# Designing a minibinder against ribosomal RNA large subunit methyltransferase H

The surface we are covering is an exposed β-strand, the loops around it, and one face of a neighbouring helix rich in positive charge. It belongs to ribosomal RNA large subunit methyltransferase H from Gammaproteobacteria.

Here is the target: MKVRLLVIGTRPDDWVRDAVALYLARLPAHLKPELVEIPLSLRSSGGDPAIAKAKEGQRILQRLKPGDFVVALDERGKGWSSVELAREVERWQNHQPSVALVIGGPEGLSDDVIHRADQSWSLSALVFPHGLARVIVVEQLYRAWTILQGHPYHKI

And here is our 79-residue starting binder: FDVEELNGEEVEVEYVNGKPSRVYYIDGDEEYGVPPDKDGNLYVEKDGKKYKVSPKDRDKVMEIVRKALAKVEAEEAAQ

The predicted pose of the binder on its target:
């Protein structure tokens, strides 16, 4: 299984970069995502956020491969527990040669990306910065893997 | 593909595992620039389609890409 993490946003704070690197280093090769950082769409003063969101969505779609099993990070998606996520990760490992996890920009994912997605995953009912989402995703992938392996990390 | 289409004033960079992989020359929603394939052919991507850069334009396109990367690195250093 190959995993890719497509994220809108290329200039995260140093602590974000360090945290992502930490969890990437802990992941096994088949769950370690290739991190694709796609730039935000530039906006002029008074630009239309819907146009920026649609352009960001097109950039995402252009990076997706035909055989990708696409998991969209979307607030309207399923709110998995850590155990439920571990079960989904096990299903991916058993059935999917290629998985693409997708995180939108500040305005979220375009409808075209959501329609392409095979699953939608909501990280939380809470609102938090999109820069943080990539940290949470890689940490939760590692936690899910430790649940599948019986490693004590998942209890903290 | 016409190399003169690489005349946008704004530059953004896509990264794969922290390394530059694509340069966007932004004039509206137009994007350009793709790394060469394993055979050394250079392509530019526009609207999800790849266009092969002619051998005569290859050096000009690579210079534009190098300038764009240098501009992004300078902006990051100035932060």
């Amino acid at each position: 299984m190959k995993v890719r993490l497509l994220v809108i946003g290329t200039r995260p704070d140093d602590w974000v970069r360090d945290a992502v690197a930490l969890y990437l280093a802990r992941l096994p090769a088949h769950l370690k995502p290739e991190l694709v950082e796609i730039p935000l769409s530039l906006r002029s003063s008074g630009g239309d956020p819907a146009i920026a969101k649609a352009k960001e969505g097109q950039r995402i779609l252009q990076r997706l491969k035909p055989g990708d099993f696409v998991v969209a990070l979307d607030e309207r998606g399923k709110g998995w527990s850590s155990v439920e996520l571990a079960r989904e990760v096990e299903r991916w490992q058993n059935h999917q040669p290629s998985v693409a996890l997708v995180i939108g920009g500040p305005e979220g994912l375009s409808d075209d990306v959501i329609h392409r997605a095979d699953q939608s995953w909501s990280l939380s009912a809470l609102v938090f910065p999109h820069g943080l989402a990539r940290v949470i995703v890689v940490e939760q992938l590692y936690r899910a893997w430790t649940i599948l392996q019986g490693h004590p990390y998942h209890k903290i | 593909f016409d190399v003169e289409e690489l005349n946008g004033e704004e530059v953004e960079v896509e990264y794969v595992n922290g390394k530059p992989s694509r340069v966007y020359y932004i004039d509206g929603d137009e994007e350009y620039g793709v790394p060469p394939d394993k055979d050394g052919n250079l392509y530019v991507e526009k609207d999800g389609k790849k266009y092969k850069v002619s051998p005569k334009d290859r050096d000009k396109v690579m210079e534009i890409v190098r300038k764009a990367l240098a501009k992004v690195e300078a902006e990051e250093a100035a932060q």

The binder's first strand pairs with the target's strand, E34 to I38. Nearby, the target's helix presents K55, R59, Q62 and R63, and its loops offer T10, R11 and P39. A script chooses mutations and applies them to the best design so far, the incumbent. However plausible they look, all structures and binding effects here are computed, not measured.

## 1. E10Q and D29E

With the starting design as our baseline, E10Q and D29E raise predicted affinity, so this candidate becomes the incumbent. Binder position 10 has no steady contact before or after, and loop residue 29 gives up a backbone hydrogen bond to the target's K55. The contacts don't explain the gain.

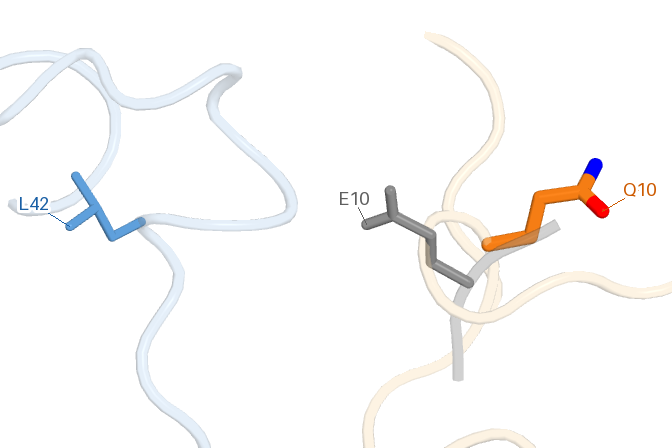
E10Q near the target's L42, with the old side chain in gray, the new one in orange and target residues in blue. Only one of the repeated predictions is pictured each time, with dashes for its possible hydrogen bonds; the text counts only contacts that most of the models share.

## 2. G8Q, E12I, R22H and L69Y

With G8Q, E12I, R22H and L69Y, the binder is predicted to badly underperform the incumbent, and it has no reliable pose. In the incumbent's binder, G8 and E12 engage the target's R43, E12 also pairs with its R59, R22 rests on its R63, and L69 on its R11. We cannot tell which disturbance matters.

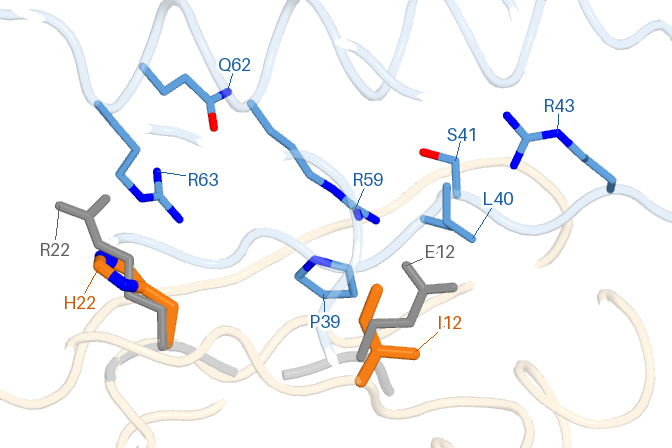
E12I and R22H, with the target's P39, R43, R59 and R63.

## 3. E14S, V16T, E29D and P35W

In the E14S, V16T, E29D and P35W variant, modelled recognition is far better, and all four carry forward. On the binder's first strand, E14 lay across the target's V36 and I38 and formed a salt bridge with R63. Serine instead hydrogen-bonds to R63 and the E37 backbone. The binder's T16 keeps the target's E34 but leaves V36, while its positions 29 and 35 make little or no contact.

The pose shifts, bringing binder S21 to target R63, binder E45 to target Q62, and binder E76 to target R11. A smaller residue at 14 may allow this, though no mutation earns the credit alone.

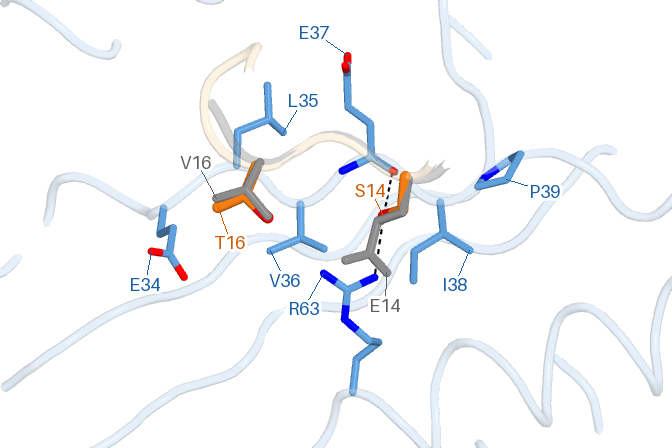
E14S and V16T, with the target's E34 to P39 and R63.

## 4. S14W and I26L

Introduced together, S14W and I26L are a large setback for predicted binding. Residue 26, on the binder's second strand, remains marginal. Tryptophan trades serine's hydrogen bonds for packing against the target's I38, P39, R59 and R63, and the binder's S21, R22 and Y24 each lose a contact. The ring probably crowds its neighbours away.

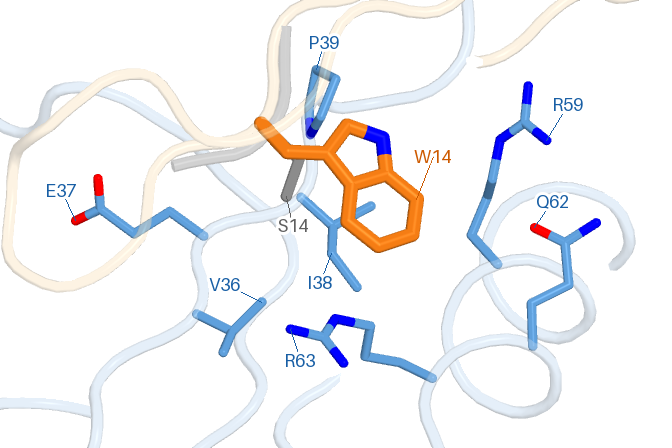
S14W, with the target's I38, P39, R59 and R63.

## 5. S14E, T16E, R22K and G28D

Adding S14E, T16E, R22K and G28D should make binding much weaker. Both glutamates form salt bridges with the target's R63, but serine's hydrogen bonds disappear, and the binder's E16 sits near the target's E34, a likely repulsion. The new lysine leaves the target's R63, and the new aspartate only grazes its K55.

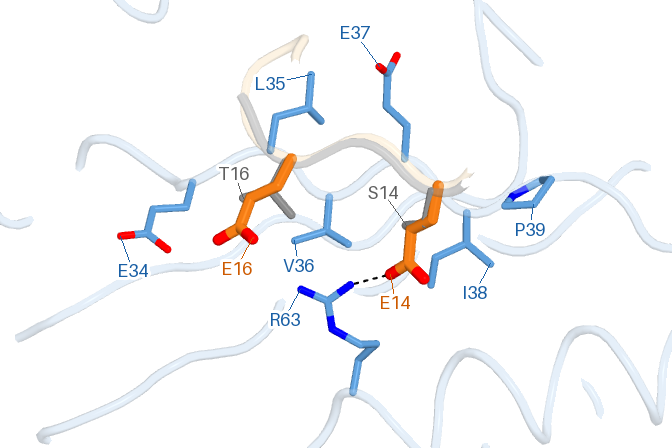
S14E and T16E, with the target's E34, E37 and R63.

## 6. Q10E, S14E, T16E and G48D

Against the incumbent, Q10E, S14E, T16E and G48D sharply lower predicted affinity. Binder residue 10 moves from the target's L42 to S44, and loop residue 48 stays peripheral. Again two glutamates pair with the target's R63, one close to its E34, while the binder's S21 and R22 lose hold of R63. Extra salt bridges seem poor compensation.

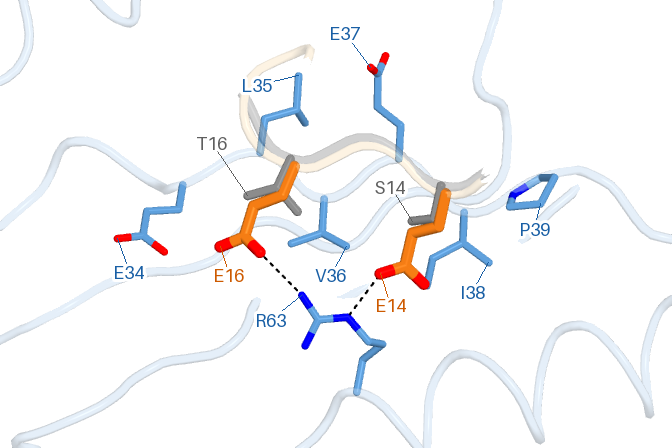
S14E and T16E, with the target's E34, V36, I38 and R63.

## 7. D29Q and E45L

The candidate with D29Q and E45L is predicted to underperform the incumbent. Binder residue 29 still brushes the target's K55, and residue 45, on the fourth strand, still meets its Q62. The contacts offer no explanation, though removing two acids beside a basic helix may cost some attraction.

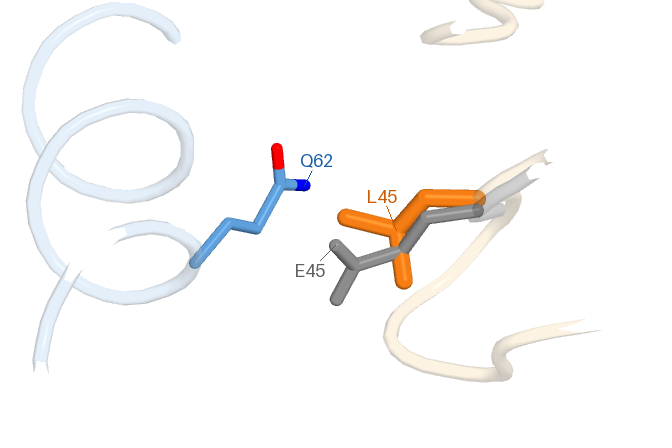
E45L, with the target's Q62.

## 8. E12A and N17S

With E12A and N17S, modelled recognition is essentially intact, and the incumbent stays. Alanine keeps the target's P39 but loses L42. In the loop after the binder's first strand, serine preserves the backbone pairing with the target's L35 but loses asparagine's additional hydrogen bond there and its contact with E34. Meanwhile, binder T16 gains a hydrogen bond to target R63, which may compensate.

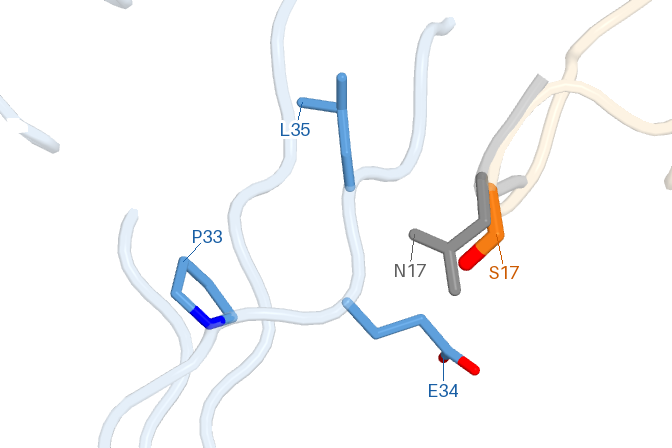
N17S, with the target's P33, E34 and L35.

## 9. E12M and Y24R

E12M and Y24R are a major setback for computed binding. Methionine touches the target's P39 and R59. On the binder's second strand, Y24 lay against those same residues; arginine reaches the target's Q62 but leaves P39 and puts a positive charge beside R59. Repulsion is a plausible cause, and binder S14 also loses its bond to the target's E37 backbone.

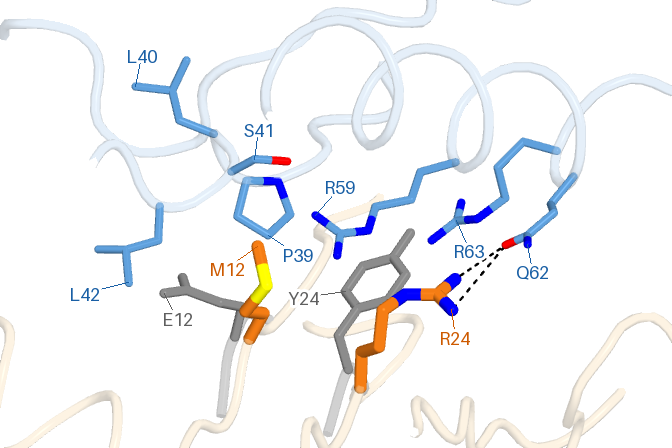
E12M and Y24R, with the target's P39, R59 and Q62.

## 10. Y15K and E31I

Adding Y15K and E31I should weaken binding greatly, and no convincing pose emerges. The binder's Y15 rested on the target's T10 and paired with E37 through the backbone. Its E31, on the third strand, formed a salt bridge with the target's R59. Losing either the ring or the acid could be responsible.

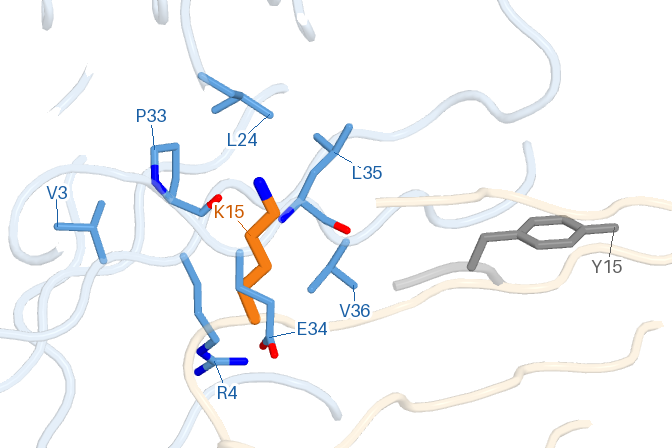
Y15K laid onto the earlier design's pose, with the target's R4 and P33 to V36.

## 11. E12A and P36Q

Relative to the incumbent, E12A and P36Q raise predicted affinity, and both carry forward. Alanine again retains the target's P39, while binder position 36 makes no steady contact either way. Elsewhere, binder Y15 now packs against target R11, binder E31 against target R59, and the backbone of binder G28 hydrogen-bonds to target K55.

Why the difference from candidate 8? Keeping the binder's N17 may help, or P36Q may act indirectly; we cannot separate the two.

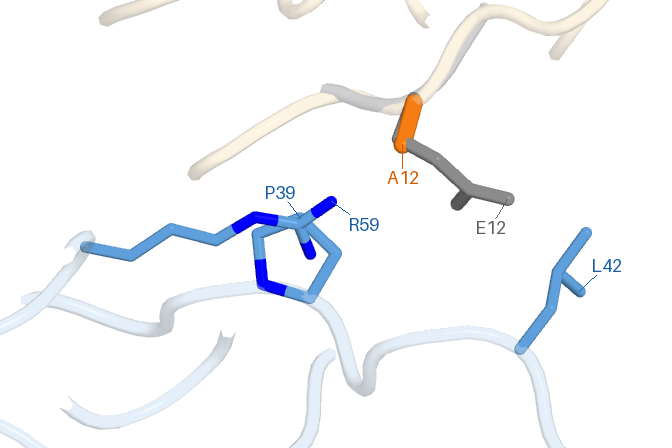
E12A, with the target's P39, L42 and R59.

## 12. R22N, I26L, E31M and E45P

With R22N, I26L, E31M and E45P, the binder is predicted to fall far behind the incumbent, and its placement is uncertain. Three of these positions engaged the target's helix: R22 at R63, E31 at R59, and E45 at Q62. Methionine cannot form a salt bridge, and proline may distort the binder's fourth strand.

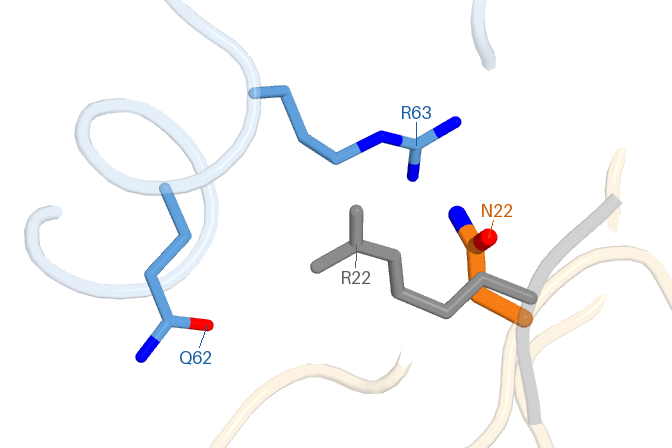
R22N laid onto the earlier design's pose, with the target's Q62 and R63.

## 13. R22K, D29N, E31L and E45M

In the R22K, D29N, E31L and E45M variant, modelled recognition is far poorer, again without a dependable pose. The same three helix contacts are altered, this time without proline. Three binder acids vanish, including the partner of the target's R59, so weaker charge complementarity is a reasonable suspect.

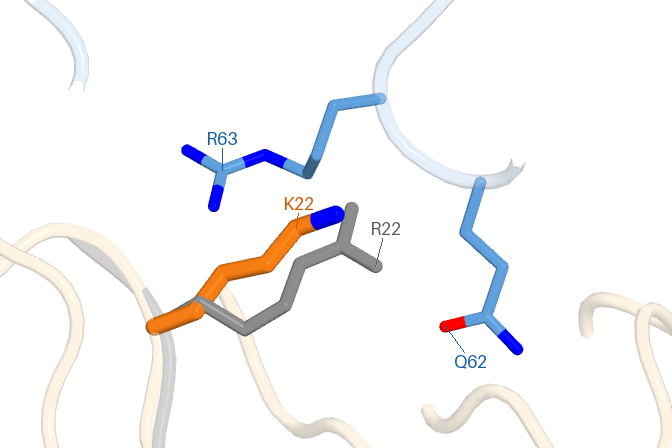
R22K laid onto the earlier design's pose, with the target's Q62 and R63.

## 14. S14E and T16V

S14E and T16V, which restore two starting residues, are a setback for predicted binding. Glutamate regains its salt bridge with the target's R63, and both side chains pack against its V36. But serine's hydrogen bonds go, as does the bond from binder S21 to target R63. This supports serine and threonine as a pair, without dividing the credit.

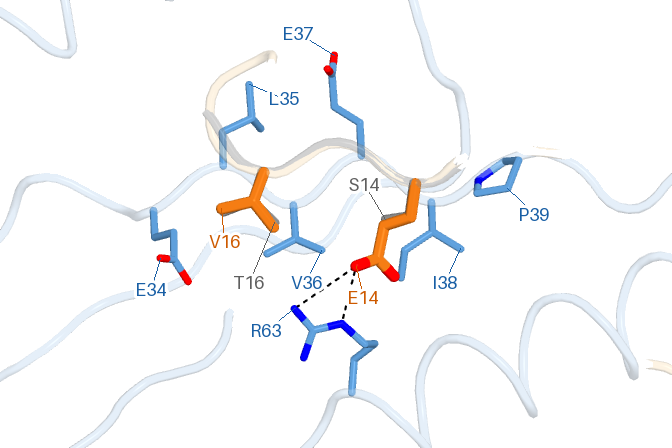
S14E and T16V, with the target's E34, V36, E37 and R63.

## 15. E31Y and E76D

Adding E31Y and E76D should make binding far weaker, and the pose becomes unreliable. These binder glutamates formed salt bridges with the target's R59 and R11, respectively. Tyrosine removes one charge; aspartate, on the binder's helix, keeps the other but may not reach far enough.

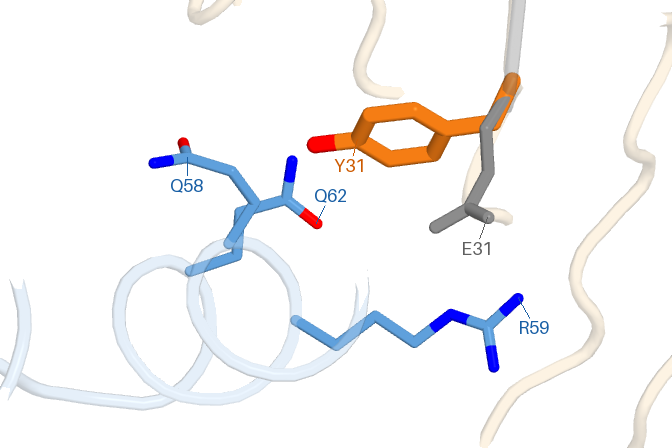
E31Y laid onto the earlier design's pose, with the target's Q58, R59 and Q62.

## 16. S14E, Y15H, R22K and E76L

Taking the incumbent as baseline, S14E, Y15H, R22K and E76L greatly lower predicted affinity. Histidine keeps the backbone pairing with the target's E37 but loses tyrosine's contacts with T10 and R11. Leucine touches the target's R11 without a salt bridge. Glutamate again displaces serine's hydrogen bonds, and lysine turns from the target's R63 to Q62. Strand pairing alone appears insufficient.

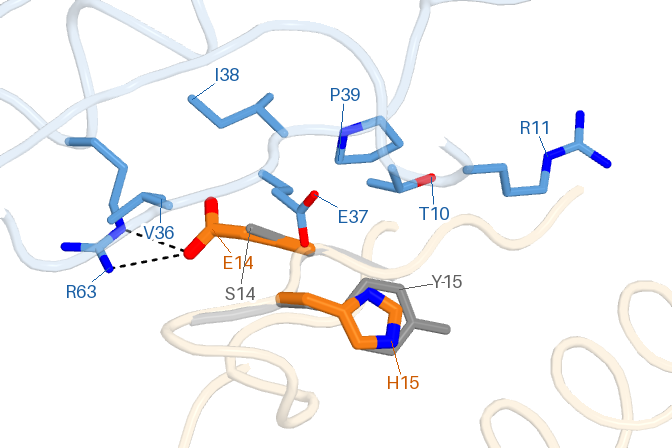
S14E and Y15H, with the target's T10, R11, E37 and R63.

## 17. A12T, V13I, S14M and N17Q

The binder with A12T, V13I, S14M and N17Q is predicted to underperform the incumbent. Positions 12, 13 and 17 keep much the same contacts. Methionine packs against the target's V36, I38 and R63 in place of serine's hydrogen bonds, and the binder's Y15, S21 and R22 each lose a contact. Bulk at 14 again looks unhelpful.

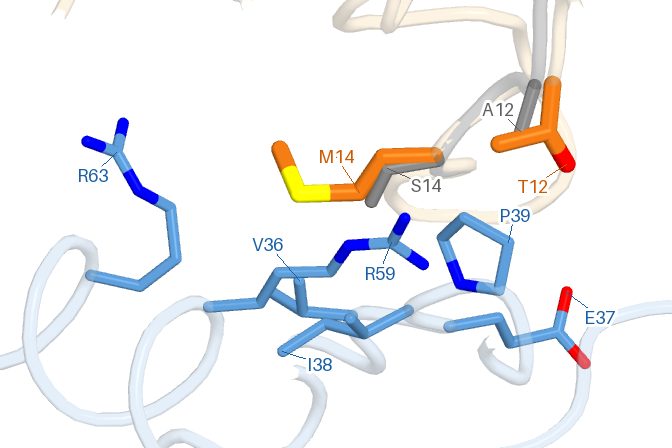
S14M and A12T, with the target's V36 to P39 and R63.

## 18. Y15R, Y24R, D29M and E76D

With Y15R, Y24R, D29M and E76D, modelled recognition is much poorer, and no trustworthy pose remains. Arginines replace tyrosines that lay against the target's R11 and R59, inviting repulsion at both. The binder also loses an acid near the target's K55 and shortens the one paired with its R11.

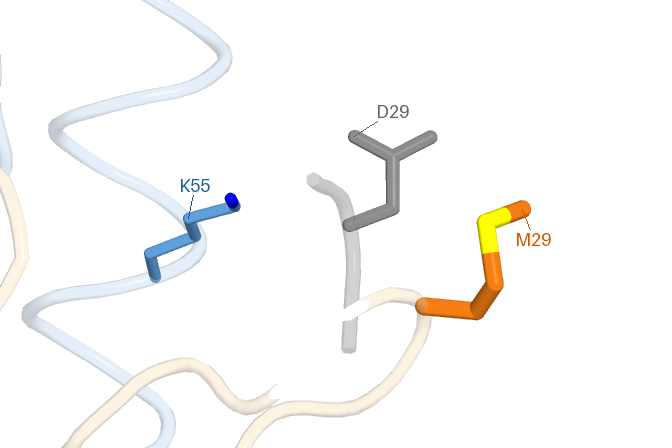
D29M laid onto the earlier design's pose, with the target's K55.

## 19. Y15L and T16P

Y15L and T16P are a severe setback for predicted binding, leaving the pose unresolved. Leucine lacks the ring and hydroxyl that tyrosine offered the target's T10 and R11. Proline, replacing the threonine beside the target's E34, may bend the binder's pairing strand.

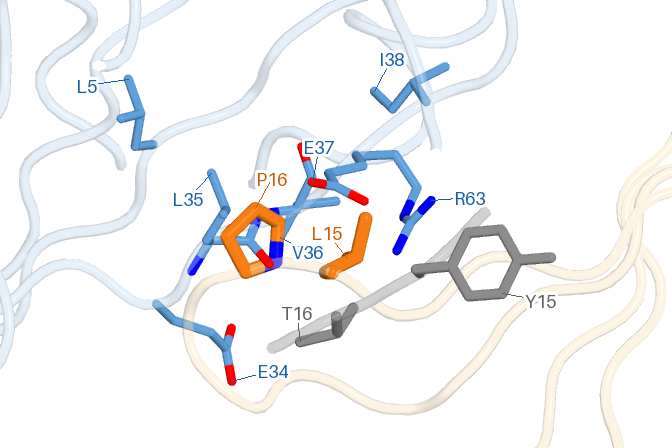
Y15L and T16P laid onto the earlier design's pose, with the target's E34 to I38.

## What this target wants

Candidate 11 is our best design, with a confidently modelled interface and far better predicted binding than the start. It carries E10Q, E12A, E14S, V16T, P35W and P36Q.

Here is its sequence: FDVEELNGEQVAVSYTNGKPSRVYYIDGDEEYGVWQDKDGNLYVEKDGKKYKVSPKDRDKVMEIVRKALAKVEAEEAAQ

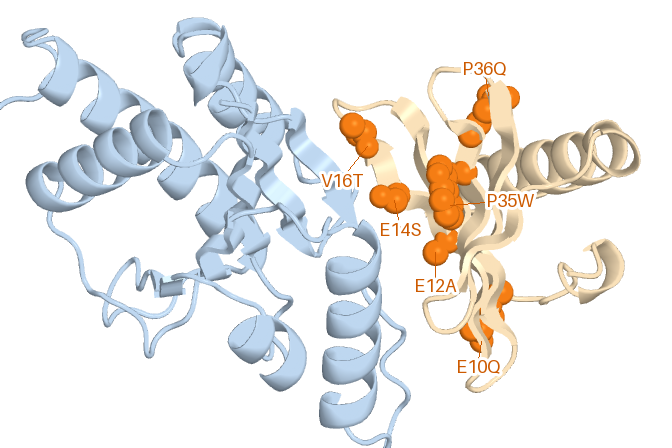
The final complex, with the target in pale blue, the binder in pale orange and side chains that differ from the start as orange spheres.

The predictions favor a binder strand that pairs, through Y15 and N17, with the backbone of the target's E37 and L35. Along it, they favor a small hydroxyl-bearing serine at 14 for the target's E37 and R63, threonine at 16 beside its E34, and tyrosine at 15 for its T10 and R11. Alanine at 12 is enough for the target's P39.

Around that strand, they favor binder glutamates at 31 and 76, facing the target's R59 and R11, and at 45, beside its Q62. They also favor keeping binder Y24 against target P39 and R59, and binder S21 and R22 against target R63. That arginine sits near a like charge, yet every candidate replacing it fares much worse.

They disfavor larger residues at binder position 14, even when these add packing or a salt bridge, an acid or proline at 16, positive charges at 15 or 24, and removal of the acids facing the target's arginines. Since every candidate combines mutations, each single-position preference remains an inference.